# A nanobody against 6-carboxy-5,6,7,8-tetrahydropterin synthase

The surface covered by this binder combined an acidic helix, a second helix bearing a glutamate among small and hydrophobic residues, and a loop leading into a strand. It belonged to 6-carboxy-5,6,7,8-tetrahydropterin synthase from Coriobacteriales, and the binder was a 125-residue nanobody. Every structure and binding change described here was computed, and none was measured.

Target sequence: MYGLQAEAHFDSAHFLTNYHGKCENLHGHRWRIVATITTENLADGLADNGTSRDMVLDFGAFKRLVAEIADELDHTFLVEEGSLAPSTIAALEAEGFSLTILPFRTTAENLARWIFERLVERSLPVSQVEVDETPNNRAFYSRSPEVAS

Starting binder: QVQLVESGGGLVQAGGSLRLSCAASGRTLIIRRMGWFRQAPGKEREFVAAIFIASGTTYYADSVKGRFTISRDNAKNTVYLQMNSLKPEDTAVYYCAAAKSSGNDFDEPESYDYWGQGTQVTVSS

Predicted complex (target, then binder):
């Protein structure tokens, strides 16, 4: 088994609906994404004129895609859809704040799965995405790469 | 990078209707607001309508209120402008625009970062 990892960070605020504790209040983290690709065989480079030869894949392209996802979330307020009154959302937009509306409670686990699926949509054979909300609070989503034809 | 492509323009008689579409592609998650502007020959580009992506809140120029409706389909990254009760004064090139930022400057062309190529709307009397 060979593996390749790419890491990125983003600064975002959020809150957890119905948490019944401090995390129900608006707060922020410096979030960390770690994406992992695993394979049994290295690339032969035939499709890209030798660029990927003896690599899992082109590391530059992989790093760029992970960084793009982090950038899309960076300096935004992550909001579970339906968790704020429409007038509150409109007021935040009127003040010029950027919101990222997500169809799930904004837990590290859900973010990890969402980011995993975003990378899969971009044809990356990811096996795991880890999301850390703090250095000590880490979650991951993993799935065996579907190596179907 | 974001690309915007308008469609649906054409020739229509006064009192008629047209529906414009604007398809967004690329890094569309960064878009916070979309709008429609228009430019008649010899005039400056003028605000028509805007929609905020997160709230769905809409704004209209006074000249089109009650006749035009802006809407969006997030599944297709597409914004629409339904134009009813069209008048000869509505004759212009219509432009779709997208902004990376929110805020109440939605009626200012300078607040938009990405622009489509424009589609001609001609309303005959």
């Amino acid at each position: 088994m060979y593996g390749l990892q790419a890491e990125a960070h983003f600064d975002s605020a959020h809150f957890l609906t119905n948490y019944h504790g401090k995390c129900e209040n608006l707060h922020g983290h410096r979030w960390r994404i770690v994406a992992t690709i695993t394979t049994e065989n290295l690339a032969d480079g035939l499709a890209d004129n030798g660029t990927s030869r003896d690599m899992v894949l082109d590391f530059g392209a992989f790093k760029r895609l992970v960084a793009e996802i982090a950038d899309e979330l960076d300096h935004t307020f992550l909001v579970e859809e339906g968790s704020l009154a429409p007038s509150t959302i409109a007021a935040l937009e009127a003040e010029g704040f950027s919101l990222t509306i997500l169809p799930f409670r904004t837990t590290a686990e859900n973010l990890a799965r969402w980011i995993f699926e975003r990378l899969v949509e971009r044809s990356l054979p990811v096996s795991q995405v880890e999301v850390d909300e703090t250095p000590n609070n880490r979650a991951f989503y993993s799935r065996s790469p579907e190596v179907a034809s | 990078q974001v690309q915007l492509v308008e469609s649906g323009g054409g020739l229509v008689q006064a009192g008629g209707s047209l529906r414009l579409s604007c398809a967004a592609s690329g890094r569309t998650l960064i878009i916070r607001r979309m709008g429609w502007f228009r430019q008649a020959p010899g005039k400056e580009r003028e605000f028509v309508a805007a929609i905020f992506i997160a709230s769905g809140t809409t704004y209209y120029a006074d000249s089109v209120k009650g006749r035009f409706t802006i809407s969006r389909d997030n599944a297709k990254n597409t914004v629409y402008l339904q134009m009813n009760s069209l008048k000869p004064e509505d004759t212009a090139v219509y432009y779709c625009a997208a902004a990376k930022s929110s805020g109440n400057d939605f009626d200012e062309p300078e607040s938009y970062d990405y622009w489509g190529q424009g589609t001609q709307v001609t309303v005959s009397s």

Numbering runs sequentially along each chain, without an antibody scheme. At the start, the binder's CDR1 loop lay against the target's Asp71, Glu72, Ser98 and Trp114, while CDR2 and CDR3 gathered around the target's Glu93. Each trial mutated the working design, the best binder found up to that point.

## The acidic helix and the strand

Trial 1 made R27I and S55N. The binder's Arg27 had formed salt bridges with the target's Asp71 and Glu72, while its Ser55 had rested on Ile89 and Ala90 and hydrogen-bonded to Glu93. Predicted affinity for the target worsened sharply, and both mutations were dropped. The variant had no reliable pose. Isoleucine cannot pair with carboxylates, and asparagine may have crowded the serine's site, but the two effects could not be separated.

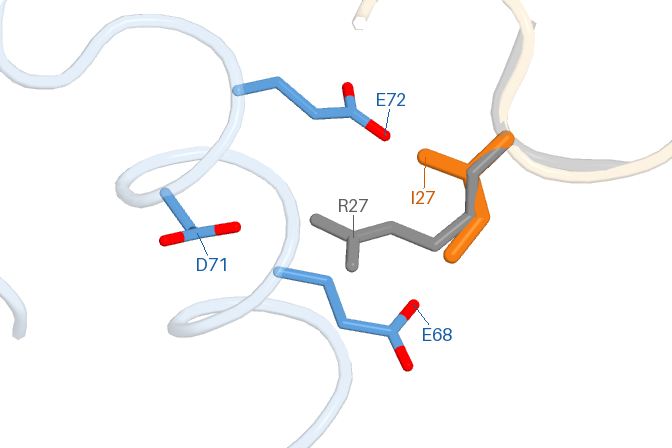
R27I laid onto the earlier pose near the target's Glu68, Asp71 and Glu72, with the old side chain gray, the new one orange and target residues blue. Only one of the repeated predictions is pictured each time, with dashes for its possible hydrogen bonds; the text goes by what most predictions agree on, which may be fewer bonds.

Trial 2 made R32K and I53H. The binder's Arg32 had leaned on the target's Ser98, and its Ile53 had only grazed Glu93. Modelled binding was better than that of the working design, and both mutations were carried forward. Lys32 kept the Ser98 contact and added a hydrogen bond to the backbone of the target's Leu99, while Arg27 gained contact with the target's Glu68. His53 remained peripheral. Lysine's compact tip may have suited the strand backbone, although neither mutation was tested alone.

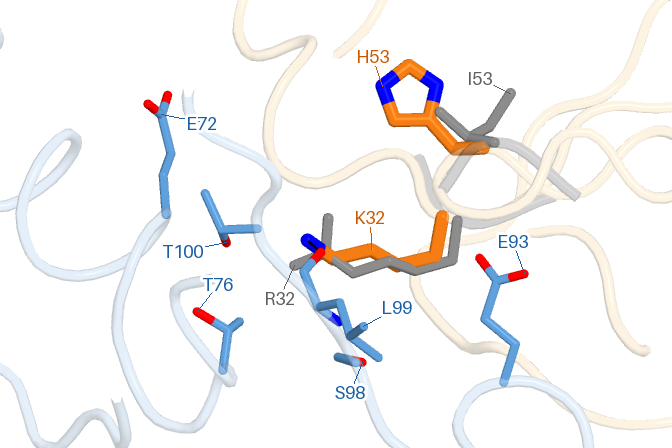
R32K and I53H with the target's Glu93, Ser98, Leu99 and Thr100.

## Around the target's Glu93

Trial 3 made F52R and A54Y. The binder's Phe52 had packed against the target's Glu93, and its Ala54 had touched Glu93 and Ile101, with a backbone hydrogen bond to the former. The binder bearing both was predicted to outperform the working design and replaced it.

Arg52 stayed against Glu93 and hydrogen-bonded to its backbone. Tyr54 kept its own backbone bond, spread across the target's Leu99, Thr100 and Ile101, and hydrogen-bonded to the Ile101 backbone. Together, a donor reaching the helix and a ring covering the strand probably outweighed Ser55's lost contact with the target's Ile89.

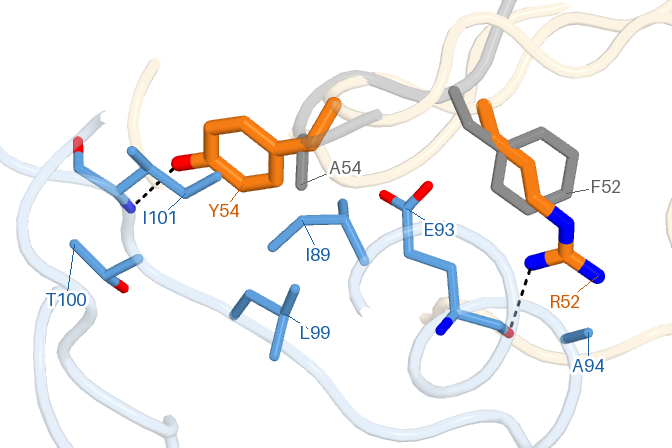
F52R and A54Y with the target's Glu93 and Leu99 to Ile101.

Trial 4 made K32L and N104Y. The binder's Lys32 had engaged the target's Ser98 and Leu99, and its Asn104 had hydrogen-bonded to the backbone of Ala94. The computed outcome was a large loss of binding, and neither mutation was kept. No dependable pose emerged. Leucine has no side-chain donor, and tyrosine places its donor much farther out than asparagine does, so both backbone bonds may have been forfeited.

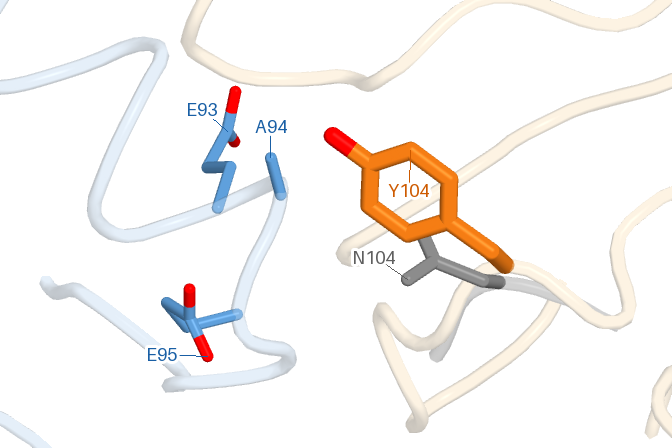
N104Y laid onto the earlier pose beside the target's Glu93, Ala94 and Glu95.

Trial 5 made R52A and S102H. The binder's Arg52 had held the target's Glu93, while its Ser102 had touched Gly96 and hydrogen-bonded to the Phe97 backbone. The prediction showed impaired binding, so the working design stood. Ala52 hardly reached Glu93, and His102 lay against Glu93 without the Phe97 bond. The binder also lost Lys32's contact with Ser98 and Asn104's bond to Ala94, suggesting that the pair loosened neighboring parts of the interface.

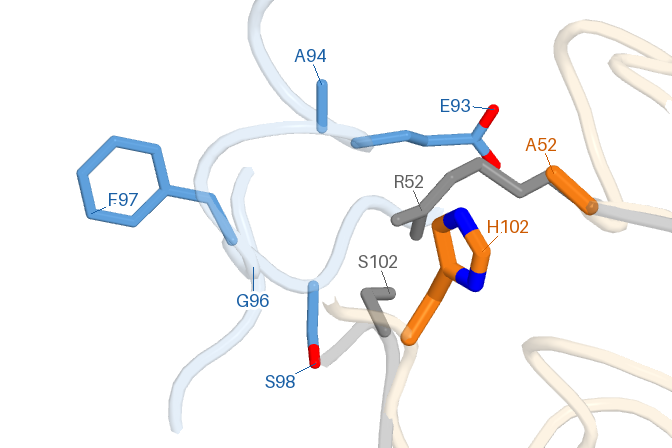
R52A and S102H with the target's Glu93, Gly96 and Phe97.

## The strand and the loop before it

Trial 6 made L29Y and Y54T. The binder's Leu29 had nestled against the target's Glu72, Thr100 and Trp114, and its Tyr54 had covered Leu99 to Ile101. Predicted affinity fell steeply, and the pair was discarded. The variant could not be placed with confidence. Threonine could not span the strand, but the earlier alanine had been tolerated, so lost coverage was an incomplete explanation. Threonine's branching or the bulk of Tyr29 may have interfered.

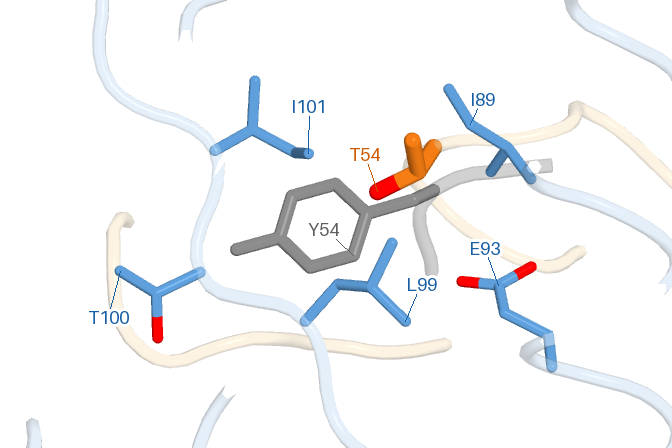
Y54T with the target's Ile89, Glu93 and Leu99 to Ile101.

Trial 7 made Y54D and S102D. The binder's Tyr54 had linked the target's Glu93 and strand, and its Ser102 had bonded to the Phe97 backbone. Binding was expected to be far worse than that of the working design, which was retained. There was no trustworthy pose. Both aspartates would have brought negative charge near the target's Glu93, and neither side chain could normally donate a hydrogen bond to a backbone carbonyl.

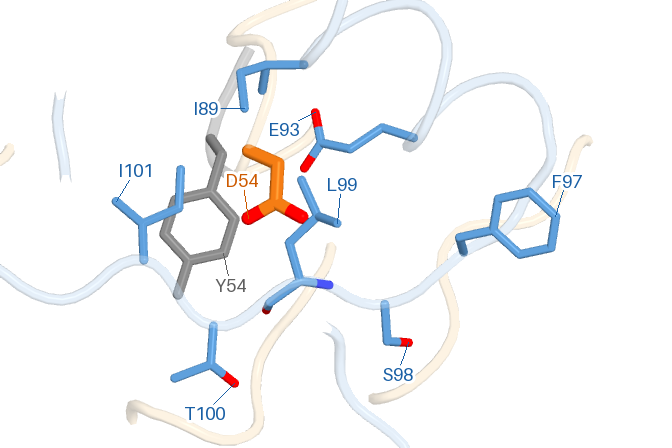
Y54D laid onto the earlier pose with the target's Glu93 and Phe97 to Ile101.

Trial 8 made K32R and R52W. The binder's Lys32 had bonded to the backbone of the target's Leu99, and its Arg52 to that of Glu93. This variant greatly underperformed the working design in the prediction and was set aside. Its pose was uncertain. Arg32 had been accommodated in the starting binder, which cast more suspicion on the bulky, rigid Trp52, though the combination itself could have been responsible.

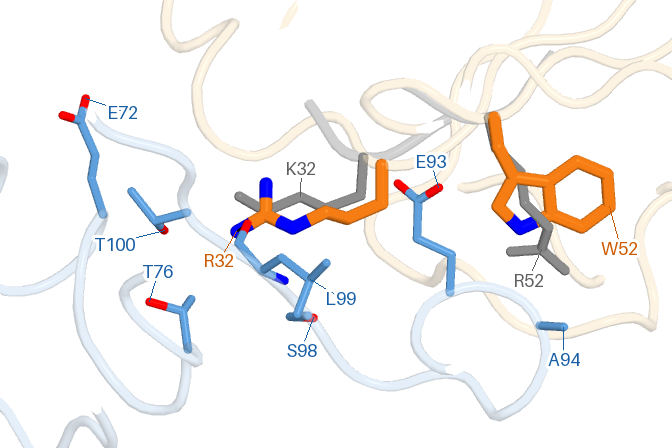
K32R and R52W with the target's Glu93, Ala94, Ser98 and Leu99.

Trial 9 made I30L and S102N. The binder's Ile30 had packed against the target's Glu72, and its Ser102 had contacted Gly96 and the Phe97 backbone. The modelled outcome was a gain in binding, and the variant became the working design. Leu30 and Asn102 preserved their predecessors' contacts. Elsewhere, Arg27 gained packing against the target's Glu72, and Ser55 recovered its contact with Ile89. The loops may have settled more snugly, but contacts at the mutated positions did not explain the gain.

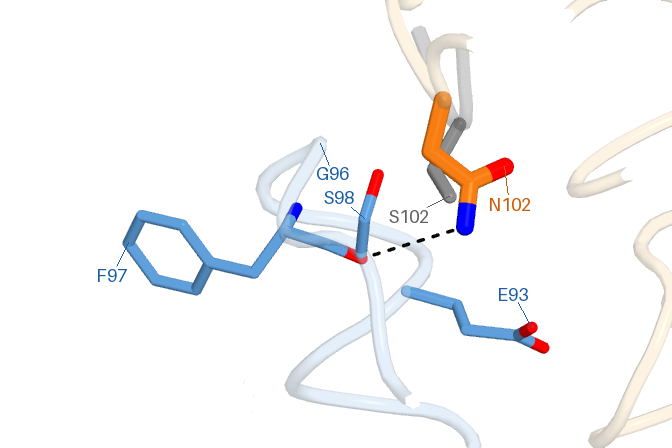
S102N with the target's Glu93, Gly96, Phe97 and Ser98.

## The two helices and the rim

Trial 10 made R27G and S55G. The binder's Arg27 had bonded to the backbone of the target's Glu68 and paired with Asp71 and Glu72, while its Ser55 had contacted Ile89, Ala90 and Glu93. The computation indicated severely impaired binding, and the glycines were rejected. No convincing pose was found. Removing both side chains probably weakened the hold on both helices and made the loops more flexible.

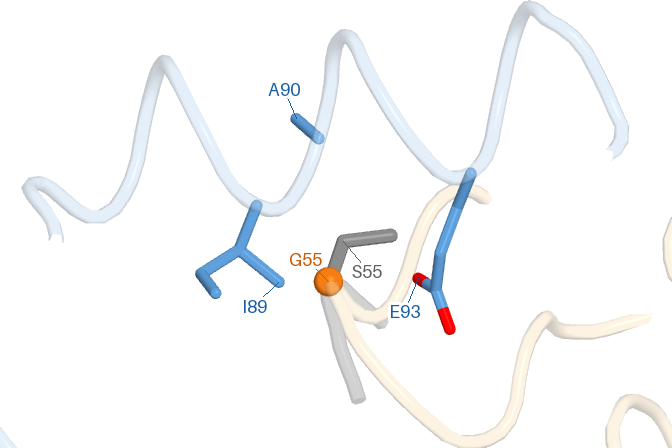
S55G laid onto the earlier pose with the target's Ile89, Ala90 and Glu93.

Trial 11 made L29R and Y54L. The binder's Leu29 had sat against the target's Glu72 and Trp114, and its Tyr54 along the strand. Predicted affinity dropped heavily, leaving the working design unchanged. The pose was unresolved. Despite the acidic neighbor, arginine may have fitted poorly where leucine met the target's tryptophan, and Leu54 lacked tyrosine's flat ring and hydroxyl.

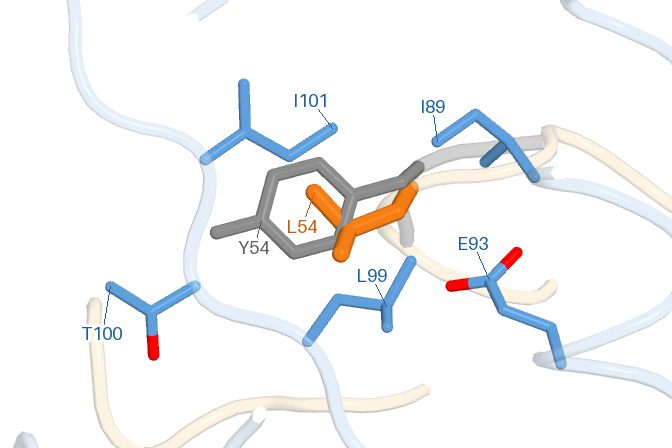
Y54L laid onto the earlier pose with the target's Glu93 and Leu99 to Ile101.

Trial 12 made T57Q and K100R. The binder's Thr57 had brushed the target's Ala90, and its Lys100 had barely reached Ser98. Computed binding was on par with that of the working design, and the mutations were not adopted. Gln57 made no consistent contact, while Arg100 formed a salt bridge with the target's Asp71. An exposed ion pair may add little once the cost of displacing water is paid.

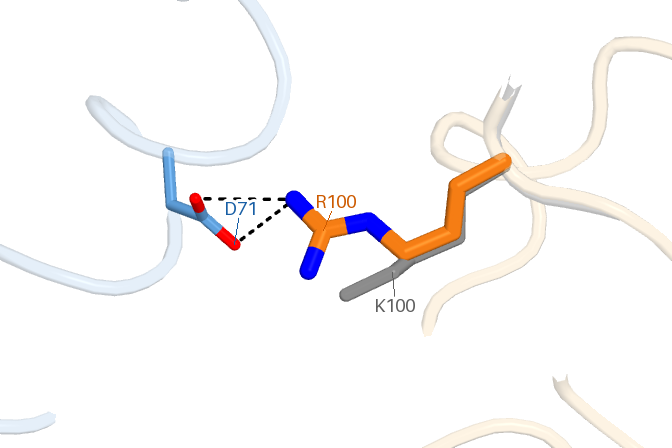
K100R with the target's Asp71.

Trial 13 made L29E and S55K. The binder's Leu29 had packed against the target's Glu72 and Trp114, and its Ser55 had lain close to Ile89, Ala90 and Glu93. The variant was predicted to fall far short of the working design and was dropped. It had no credible pose. Glu29 would have faced a like charge, and Lys55 was probably too long for a site so close to the helix.

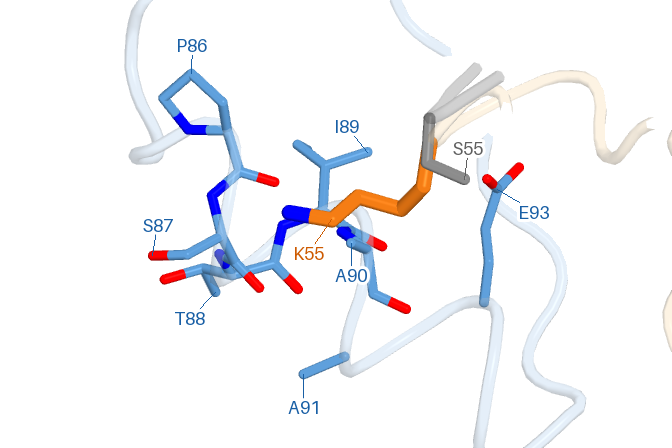
S55K laid onto the earlier pose with the target's Pro86 to Ala91 and Glu93.

## Backbone bonds and charged contacts

Trial 14 made R52K and N102A. The binder's Arg52 had bonded to the backbone of the target's Glu93, and its Asn102 to that of Phe97. The modelled outcome was no real change in binding, so the working design stayed. Lys52 reproduced arginine's contacts, suggesting that either long, positive donor could serve. Ala102 lost the Gly96 and Phe97 contacts but bonded through its own backbone to the target's Ser98, which may have compensated.

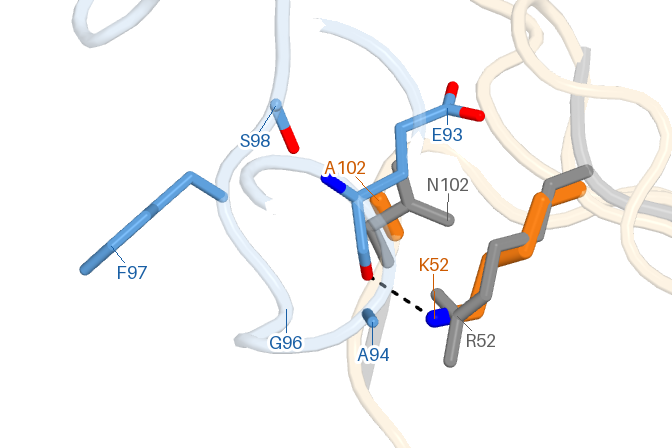
R52K and N102A with the target's Glu93, Gly96, Phe97 and Ser98.

Trial 15 made R27E and R52D. The binder's Arg27 had engaged the target's Glu68, Asp71 and Glu72, and its Arg52 had held Glu93. The prediction showed greatly impaired binding, and both mutations were discarded. Glu27 found a salt bridge with the target's Arg122 but sat near Glu68 and Glu72, while Asp52 faced Glu93. The binder's Asn102 and Asn104 also lost their bonds to the target backbone. Repulsion at both helices was the likely cause.

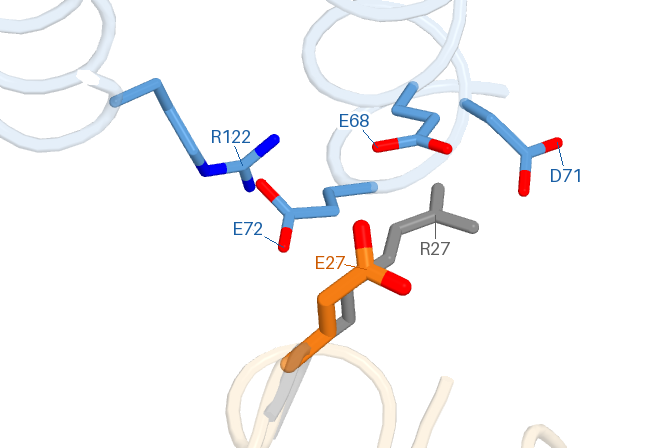
R27E with the target's Glu68, Asp71, Glu72 and Arg122.

## The whole interface

The best design was the one from trial 9, carrying I30L, R32K, F52R, I53H, A54Y and S102N. It was predicted to bind far better than the starting binder, with moderate confidence in the modelled interface.

Final binder: QVQLVESGGGLVQAGGSLRLSCAASGRTLLIKRMGWFRQAPGKEREFVAAIRHYSGTTYYADSVKGRFTISRDNAKNTVYLQMNSLKPEDTAVYYCAAAKSNGNDFDEPESYDYWGQGTQVTVSS

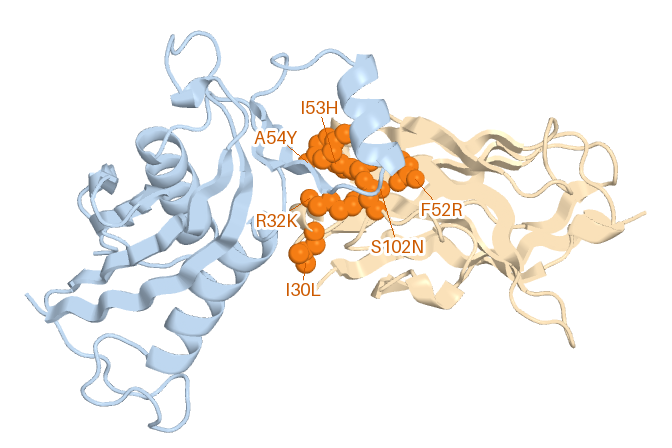
The final complex, with the target pale blue, the binder pale orange and side chains that differ from the start as orange spheres.

Because mutations came in pairs, the preferences at single positions remained inferences. Against the target's acidic helix, the predictions favored arginine at binder position 27, with leucines at 29 and 30 packing against Glu72 and Leu29 also meeting Trp114. Along the target's strand, they favored Lys32 and Tyr54, both bonding to the backbone, with the tyrosine covering Leu99 to Ile101.

Around the target's Glu93, they favored arginine or lysine at binder position 52, a small serine at 55, and asparagines at 102 and 104 bonding to the Phe97 and Ala94 backbones, although alanine was tolerated at 102. They disfavored variants that placed acidic side chains near the target's carboxylates, stripped away Arg27, replaced Leu29 with a charged or aromatic residue, or added bulk at binder positions 55 and 104.